# Designing a nanobody against a Bacteroidota thioesterase

The nanobody covers a patch of this Bacteroidota thioesterase where helices meet a strand and several loops, a surface mixing nonpolar and charged side chains. All structures and outcomes here are a computer's predictions, and none is a laboratory measurement.

Target sequence: MYTAETIIRVRYSETDQMGYVYYGNYGQYYEVSRVEAMRNLGLPYKMVEEKGYIMPVVSMYVKYIKPAFYDDLLTLKTSIKELPNMRIKYDYEIFNEKKLLINYGETVHAFVKINVGKPFPAPEWLLEKLQPFF

Starting nanobody: QVQLQESGGGLVQPGGSLRLSCAASGSTVSILDAGWYRQAPGKQREQVATIFAFGGTRYADSVKGRFTISRDNAKNTVYLQMNSLKPEDTAVYYCNAALAFSPKDIEASWGQGTQVTVSS

Backbone model:
């Protein structure tokens, strides 16, 4: 499987008045983590767009275990556990500074060619980058 | 049938501002990822700005710091705020968006375009 990590610091704008991260903001953390995972694979999103694709989210699942707070340093782990076919699934894990799992989830994405507008199978250029990890 | 409709284009002086809108109309649909593209006469269509479903953004180098993409999910609309406009920003601006009709029914569509002209 392919795995990548990135680190974020929780910003004030991402929290409520008690300093807790808003439940809805974890989707944005998954976006950050996924985008960096793709960059580390050699496929920054600029390159995906230049190849004529977008990868819209189809579904998201989030499990909240413990809150995160303003100024926390979070480790975001993204995994791709299966070679994609019509869809790609990203698995996410979020750890606090004590290395405790505080959140996990998944997103599922389609592959859409911009000029056609229909879902397509995973592109060969993506499968080539992922193949060494499977 | 859902269509994307751009609006907000026009004639503006250099240094001026415009706000483009891209609205999805028709039956119940959600805008997922969306972007603005532009095409000047005699040139190929180029990416300008992208907004992801959860709010992350990406910009072409030529517009960074001047243009801001945003979304309003309640209005099913994506915006492009264009500040400090230059003559080289003159183009037809197109919206492209992935549209979800259901969890399994995803399609992308182009709008018809809106003209932006920056000249004195």
């Amino acid at each position: 499987m392919y795995t990548a990590e990135t680190i974020i610091r929780v910003r004030y704008s991402e929290t409520d008045q008690m300093g807790y991260v808003y439940y809805g903001n974890y989707g944005q953390y998954y976006e950050v983590s996924r985008v960096e995972a793709m960059r580390n694979l050699g496929l920054p999103y600029k390159m995906v767009e230049e190849k004529g694709y977008i990868m819209p989210v189809v579904s998201m699942y989030v499990k909240y275990i413990k809150p995160a707070f303003y100024d926390d340093l979070l480790t975001l782990k993204t995994s791709i556990k299966e070679l994609p076919n019509m869809r790609i699934k990203y698995d996410y894990e979020i750890f606090n500074e004590k290395k405790l799992l505080i959140n996990y989830g998944e997103t599922v994405h389609a592959f859409v060619k911009i000029n056609v507008g229909k879902p397509f199978p995973a592109p060969e250029w993506l499968l080539e980058k992922l193949q060494p990890f499977f | 049938q859902v269509q994307l409709q751009e609006s907000g284009g026009g004639l503006v002086q250099p240094g001026g501002s415009l706000r483009l809108s891209c609205a999805a109309s028709g039956s119940t649909v959600s805008i997922l990822d969306a972007g603005w593209y532009r095409q000047a006469p005699g040139k190929q269509r180029e990416q300008v700005a992208t907004i992801f479903a959860f709010g992350g953004t990406r910009y072409a180098d030529s517009v960074k710091g001047r243009f801001t993409i945003s979304r309003d999910n309640a209005k099913n609309t994506v915006y492009l705020q264009m500040n400090s406009l230059k003559p080289e920003d003159t183009a037809v601006y197109y919206c492209n968006a992935a549209l979800a009709f259901s969890p399994k029914d995803i399609e992308a569509s182009w709008g018809q375009g809106t003209q932006v002209t920056v000249s004195s």

Numbering runs sequentially along each chain and follows no antibody scheme. Every replacement is in the nanobody, and the residues it contacts belong to the target. Each candidate is compared with the parent sequence, the best design so far.

## 1. Positions 52, 104 and 107

Phe52 in CDR2 rests against the target's Glu31 and Tyr45. In CDR3, Lys104 grazes Arg87, and Glu107 grazes Gly117 and Lys118. What follows from Phe52 to Leu, Lys104 to Asp and Glu107 to Ile?

Predicted affinity is higher, and this becomes the parent sequence. Leu52 keeps both partners, Ile107 brushes Gly117, and Asp104 forms a salt bridge with Arg87. Swapping like charges for opposite ones plausibly helps, though no replacement is tested alone.

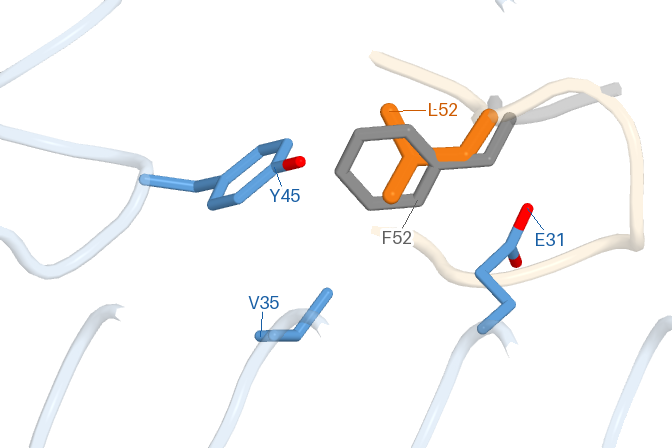
Phe52 to Leu beside target Glu31, Val35 and Tyr45, with the old side chain gray, the new one orange and the target blue. In every panel, a dashed line is a polar contact in that particular model; only those that persist from model to model count as bonds in the text.

## 2. Positions 96, 98 and 104

In CDR3, Asn96 lies against target Ile114, Ala98 meets Pro56, and Asp104 pairs with Arg87. How do Asn96 to Met, Ala98 to Leu and Asp104 to Pro fare?

They are expected to reduce affinity sharply, and no reliable binding arrangement emerges. Proline cannot keep the salt bridge, and the longer side chains may crowd the interface.

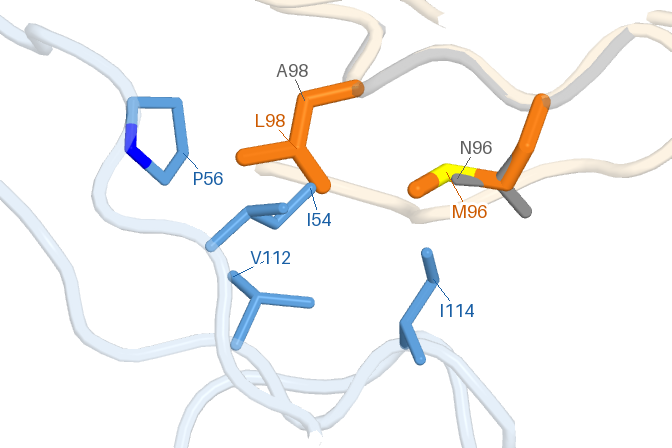
Ala98 to Leu and Asn96 to Met, overlaid on the earlier pose near target Ile54, Pro56, Val112 and Ile114.

## 3. Position 96

Asn96 still contacts the target's Ile114. What does Asn96 to Val do alone?

It is expected to enhance affinity and is carried forward. Val96 keeps that contact, while the nanobody's Asp33 loses one with Pro56. A compact nonpolar group probably suits isoleucine better than a polar amide does.

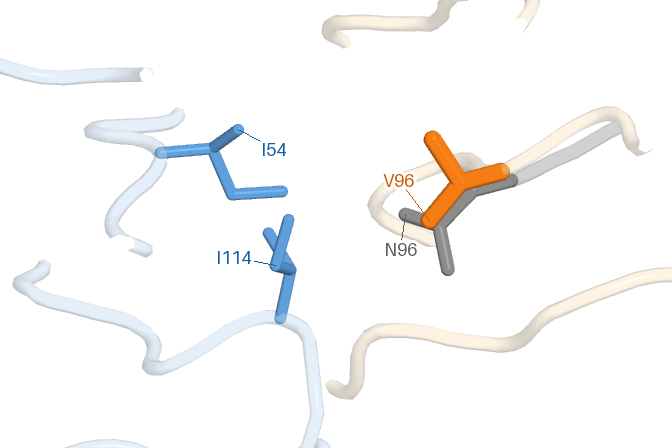
Asn96 to Val near target Ile54 and Ile114.

## 4. Positions 50, 53 and 98

Thr50 in CDR2 hydrogen-bonds to target Glu49, Ala53 skims Glu31 and Val57, and Ala98 touches Pro56. Where do Thr50 to His, Ala53 to Ile and Ala98 to Phe lead?

Predicted affinity is far lower, and the nanobody cannot be placed with confidence. All three side chains grow, so crowding is a possible cause.

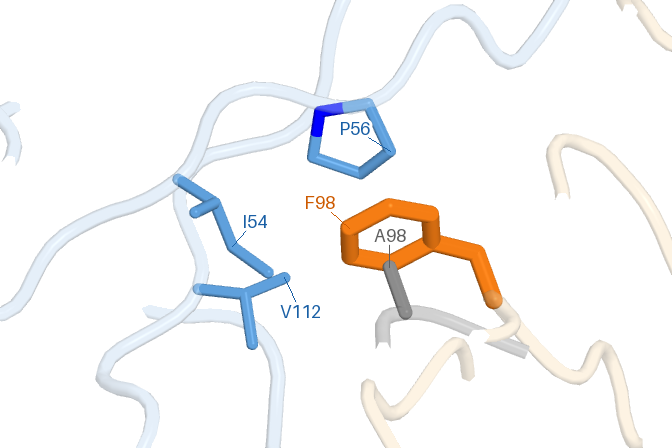
Ala98 to Phe near target Ile54, Pro56 and Val112.

## 5. Positions 52, 107 and 108

Leu52 contacts target Glu31 and Tyr45, and Ile107 brushes Gly117. Ala108 sits against that glycine, joined by a hydrogen bond between their backbones. What comes of Leu52 to Phe, Ile107 to Lys and Ala108 to Pro?

A large drop in affinity is predicted, with no dependable pose. Phe52 is tolerated in the starting design, so suspicion falls on the others. Proline has no backbone NH to donate, and lysine brings positive charge near target Lys118.

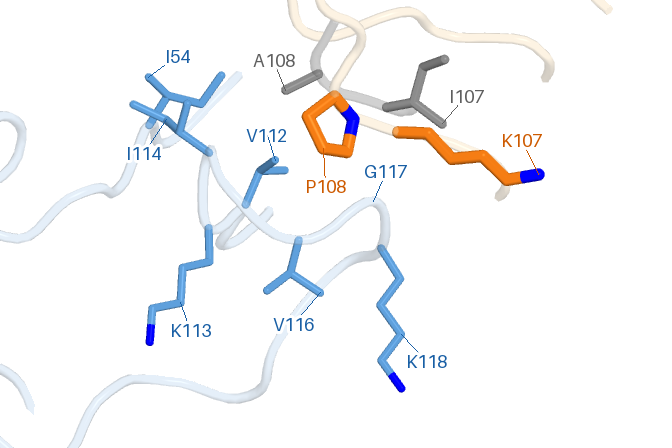
Ala108 to Pro and Ile107 to Lys near target Ile114, Gly117 and Lys118.

## 6. Positions 53, 56 and 106

Ala53 skims target Glu31 and Val57, the backbone of Gly56 hydrogen-bonds to Glu31, and Ile106 rests on Val58. What is the effect of Ala53 to Leu, Gly56 to Phe and Ile106 to Ala?

Predicted affinity is higher, giving a new parent sequence. Leu53 makes a backbone bond to Glu31. Phe56 keeps its own and lays its ring against Glu31, Val35 and Tyr45. Ala106 meets target Pro56, and the nanobody's Asp33 and Ala98 reach Ile54, though Asp33 also nears the like-charged Glu31. Covering more of the helical surface may drive the gain, but the credit cannot be divided.

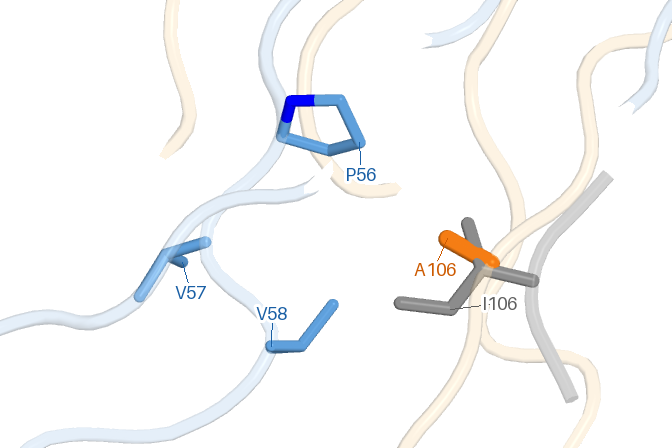
Ile106 to Ala beside target Pro56, Val57 and Val58.

## 7. Positions 53, 56 and 106

Leu53 and Phe56 bond to target Glu31, Phe56 also covers Val35 and Tyr45, and Ala106 touches Pro56. What happens with Leu53 to Ala, Phe56 to Gly and Ala106 to Gly?

Predicted affinity falls steeply, and the pose becomes uncertain. This sequence differs from candidate 3 only in having glycine for isoleucine at 106, which suggests that this position needs a side chain, for contact or to steady the loop.

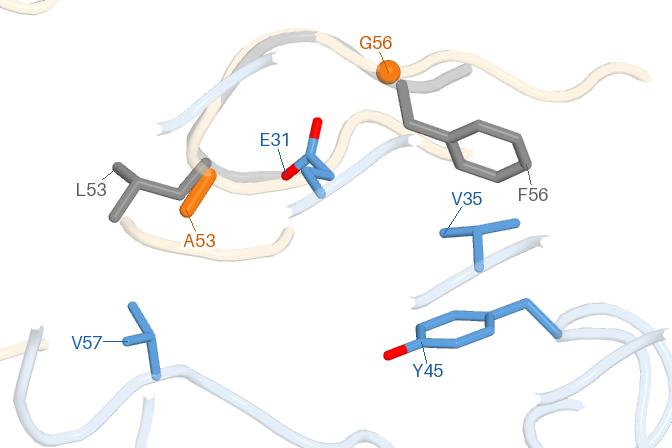
Phe56 to Gly and Leu53 to Ala near target Glu31, Val35, Tyr45 and Val57.

## 8. Positions 58, 98 and 105

Arg58 in CDR2 lies along target Lys46 and forms a salt bridge with Glu49. Ala98 contacts Ile54 and Pro56, and Asp105 pairs with Arg87. How do Arg58 to Phe, Ala98 to Glu and Asp105 to Ser compare?

They are expected to reduce affinity greatly, leaving no trustworthy pose. Removing two salt bridges while putting a charge beside nonpolar residues is the likely trouble.

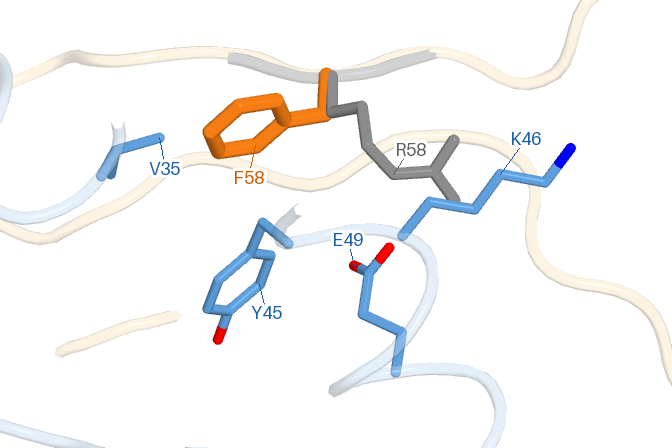
Arg58 to Phe, overlaid on the earlier pose near target Tyr45, Lys46 and Glu49.

## 9. Positions 53, 58 and 103

Leu53 bonds to target Glu31, Arg58 engages Lys46 and Glu49, and Pro103 in CDR3 grazes Val58. What results from Leu53 to Ile, Arg58 to Leu and Pro103 to Ser?

Predicted affinity is lower. Ile53 keeps the backbone bond and adds Val57, Leu58 meets Tyr45 and Lys46, and Ser103 finds no lasting partner. The Glu49 salt bridge disappears, as do the contacts of Phe56 with Tyr45 and of Asp33 and Ala98 with Ile54. The new nonpolar contacts apparently fail to compensate.

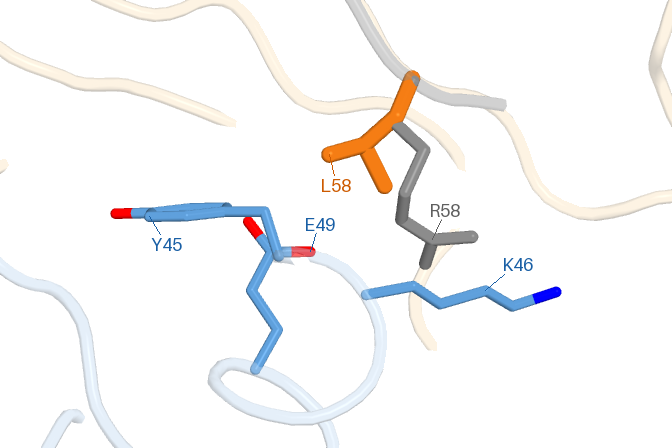
Arg58 to Leu beside target Tyr45, Lys46 and Glu49.

## 10. Position 108

Ala108 shares a backbone hydrogen bond with the target's Gly117. How does Ala108 to Leu change things?

Predicted affinity is much lower. Leu108 keeps the bond and touches Ile54, Ile114 and Gly117, but the nanobody's Asp33 and Ala98 lose Ile54. The larger side chain may shift the nanobody from a better fit, despite the added contacts.

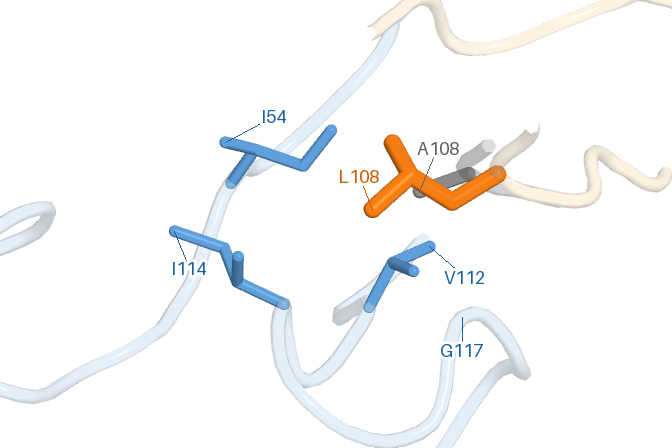
Ala108 to Leu among target Ile54, Val112, Ile114 and Gly117.

## 11. Positions 54, 55 and 56

In CDR2, Phe54 lies against target Gly27, Gln28, Glu31 and Met60, and Phe56 against Glu31, Val35 and Tyr45. Both join Gly55 in backbone bonds to Glu31. What do Phe54 to Leu, Gly55 to Met and Phe56 to Asn bring?

The set is expected to reduce affinity severely, and no convincing complex forms. Two rings are lost, and replacing glycine may distort the turn around Glu31.

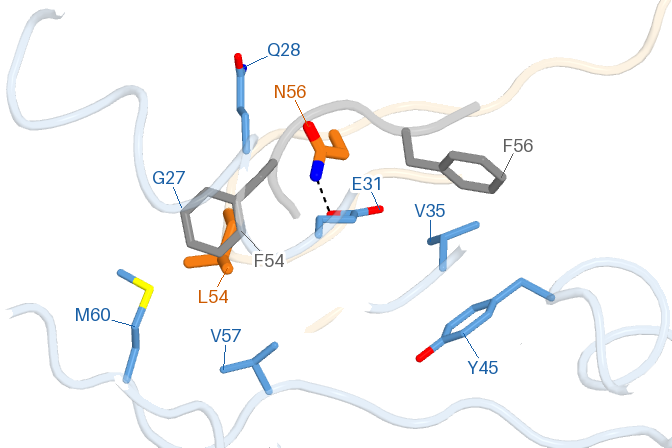
Phe54 to Leu and Phe56 to Asn near target Gly27, Glu31, Tyr45 and Met60.

## 12. Positions 54, 96 and 106

Phe54 contacts target Gly27, Gln28, Glu31 and Met60, Val96 now only grazes Ile114, and Ala106 touches Pro56. What is predicted for Phe54 to Tyr, Val96 to Phe and Ala106 to Tyr?

Affinity comes out far lower in the prediction. Tyr54 keeps the same partners, Phe96 meets Ile54 and Ile114, and Tyr106 reaches Val58, Ala110, Val112 and Pro119. The nanobody's Asp33 and Ala98 again lose Ile54, so extra bulk may be displacing them.

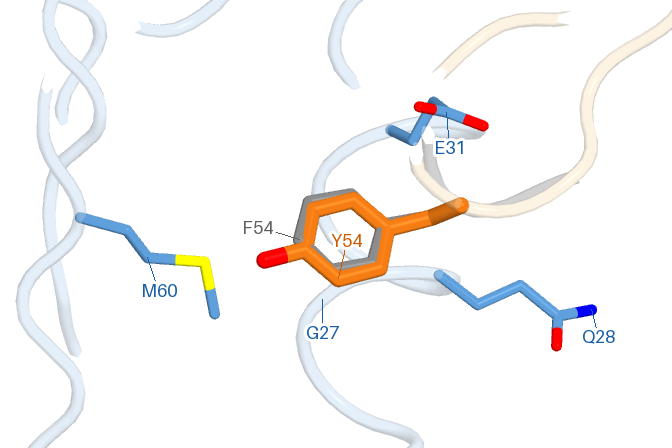
Phe54 to Tyr beside target Gly27, Gln28, Glu31 and Met60.

## 13. Position 52

Leu52 rests against the target's Glu31 and Tyr45. What does Leu52 to Gln do?

This replacement is expected to reduce affinity substantially. Gln52 hydrogen-bonds to Arg34 instead, while Leu53 loses its bond to Glu31 and Phe56 leaves Tyr45. A nonpolar side chain here probably helps seat the whole loop.

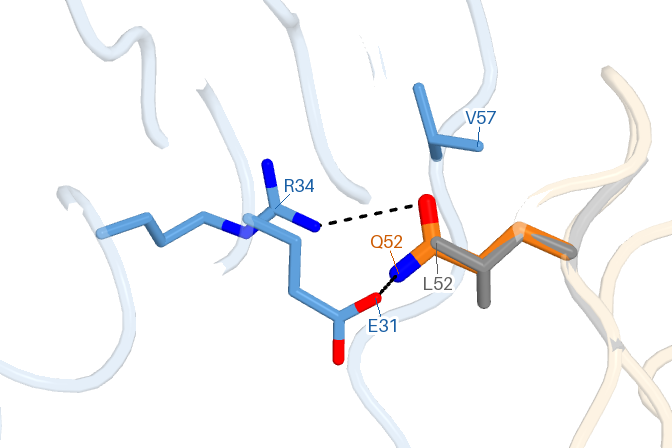
Leu52 to Gln near target Glu31, Arg34 and Val57, with the old nanobody overlaid on the new pose.

## 14. Positions 50, 53 and 108

Thr50 hydrogen-bonds to target Glu49, while the backbones of Leu53 and Ala108 bond to Glu31 and Gly117, respectively. How do Thr50 to Val, Leu53 to Tyr and Ala108 to Asn turn out?

Predicted affinity drops a long way, with no settled pose. Valine lacks threonine's hydroxyl, and the other two replacements add bulk, so several causes are possible.

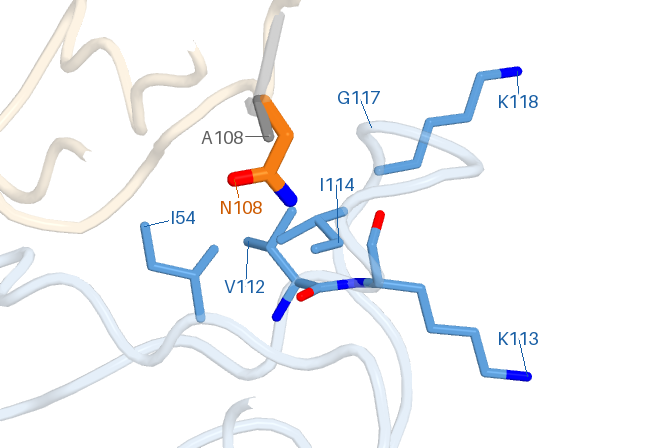
Ala108 to Asn, overlaid on the earlier pose near target Ile54, Ile114 and Gly117.

## 15. Position 34

Ala34 in CDR1 only brushes the target's Ile54. What follows from Ala34 to Leu?

Predicted affinity is far lower, and the placement is unreliable. Target contacts do not explain this, though leucine might disturb the nanobody's own packing.

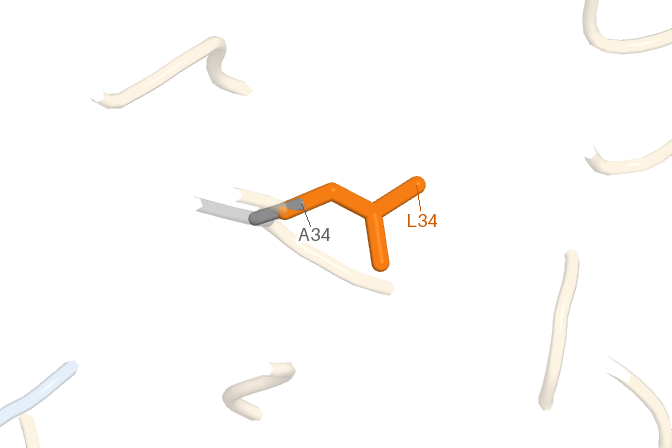
Ala34 to Leu, overlaid on the earlier pose, with no target residue close enough to draw.

## 16. Positions 33, 98 and 105

Asp33 in CDR1 touches target Ile54 and sits near the like-charged Glu31. Ala98 contacts Ile54 and Pro56, and Asp105 pairs with Arg87. What comes of Asp33 to Ser, Ala98 to Arg and Asp105 to Trp?

Together they are expected to reduce affinity heavily, and no clear pose emerges. Any relief of repulsion is probably outweighed by the lost salt bridge or by a long, charged side chain at 98.

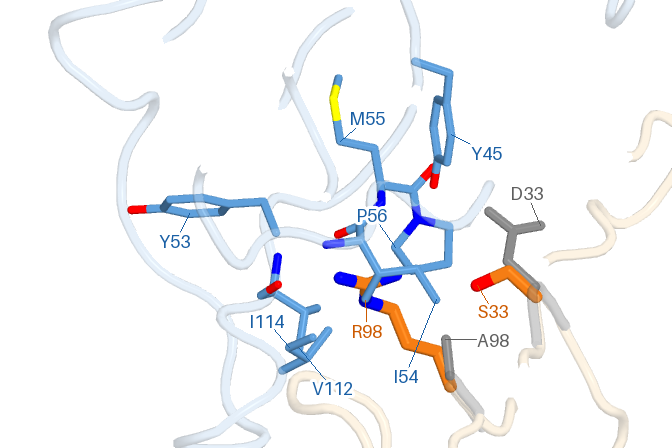
Asp33 to Ser and Ala98 to Arg, overlaid on the earlier pose near target Ile54, Pro56 and Val112.

## 17. Positions 50, 55 and 98

Thr50 bonds to target Glu49, Gly55 bonds to Glu31, and Ala98 rests on Ile54 and Pro56. Where do Thr50 to His, Gly55 to Asn and Ala98 to Tyr lead?

Much lower affinity is predicted, without a credible pose. Every candidate that enlarges Ala98 fares this way, hinting at limited room, although each also carries other replacements.

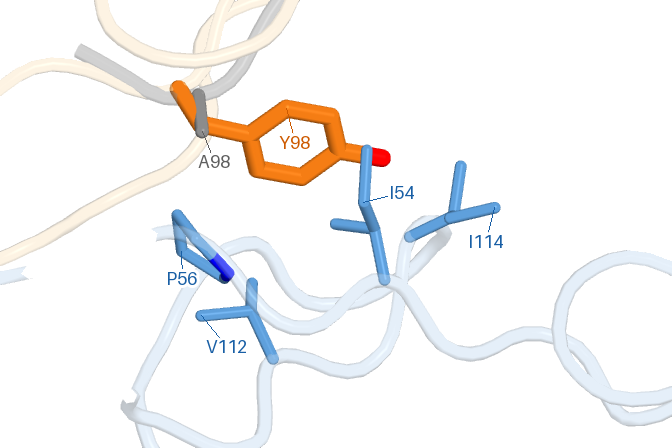
Ala98 to Tyr near target Ile54, Pro56, Val112 and Ile114.

## 18. Positions 52, 54 and 55

Leu52 contacts target Glu31 and Tyr45, Phe54 covers Gly27, Gln28, Glu31 and Met60, and Gly55 bonds to Glu31. What is the effect of Leu52 to Ala, Phe54 to Tyr and Gly55 to Arg?

Predicted affinity is markedly lower, and the binding arrangement is unresolved. Tyr54 keeps its contacts in candidate 12, so reduced packing at 52 or a strained turn at 55 may matter more.

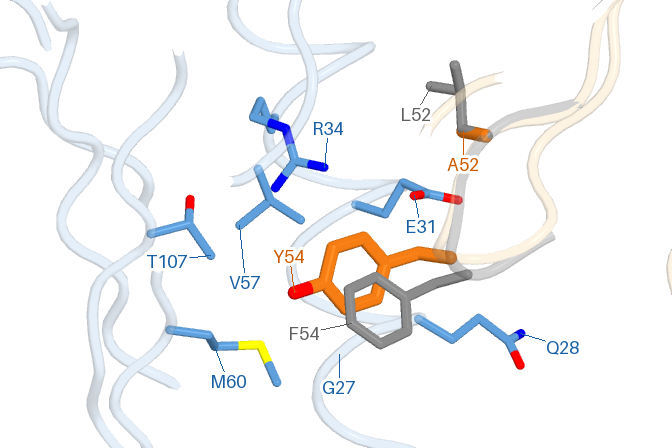
Phe54 to Tyr and Leu52 to Ala, overlaid on the earlier pose near target Gly27, Glu31, Arg34 and Met60.

## What this target wants from a binder

Candidate 6 is the best overall, carrying the replacements from candidates 1, 3 and 6. Its predicted affinity is far higher than the starting design's, and its modelled interface is moderately confident.

Final nanobody: QVQLQESGGGLVQPGGSLRLSCAASGSTVSILDAGWYRQAPGKQREQVATILLFGFTRYADSVKGRFTISRDNAKNTVYLQMNSLKPEDTAVYYCVAALAFSPDDAIASWGQGTQVTVSS

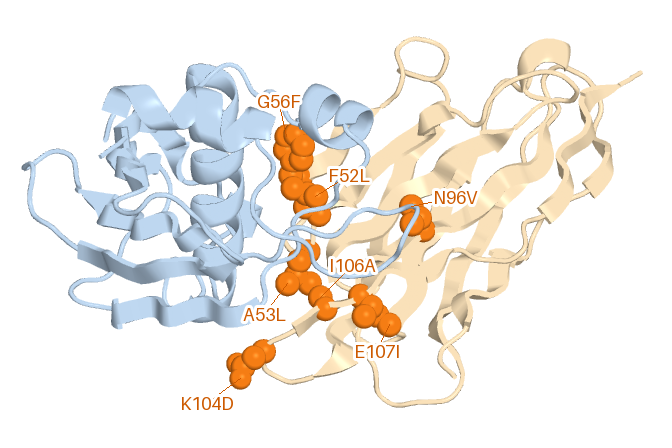
The whole final complex, with the target pale blue, the nanobody pale orange and side chains that differ from the start as orange spheres.

The predictions favor a CDR2 whose backbone at positions 53 to 56 hydrogen-bonds to target Glu31, with nonpolar Leu52, glycine at 55 and aromatic rings at 54 and 56. Thr50 and Arg58 supply a hydroxyl and a positive charge for target Glu49.

In CDR3, they favor aspartates at 104 and 105 near target Arg87, a compact nonpolar residue at 96, and alanines at 98, 106 and 108. Ala98 and Ala106 fit against target Pro56, Ala108 bonds to Gly117, and framework Trp110 holds Ile114.

Single replacements argue most directly against glutamine at 52 and leucine at 34 or 108. Combined replacements suggest, less certainly, avoiding bulk at 96 and 98, glycine at 106 and the loss of either salt bridge.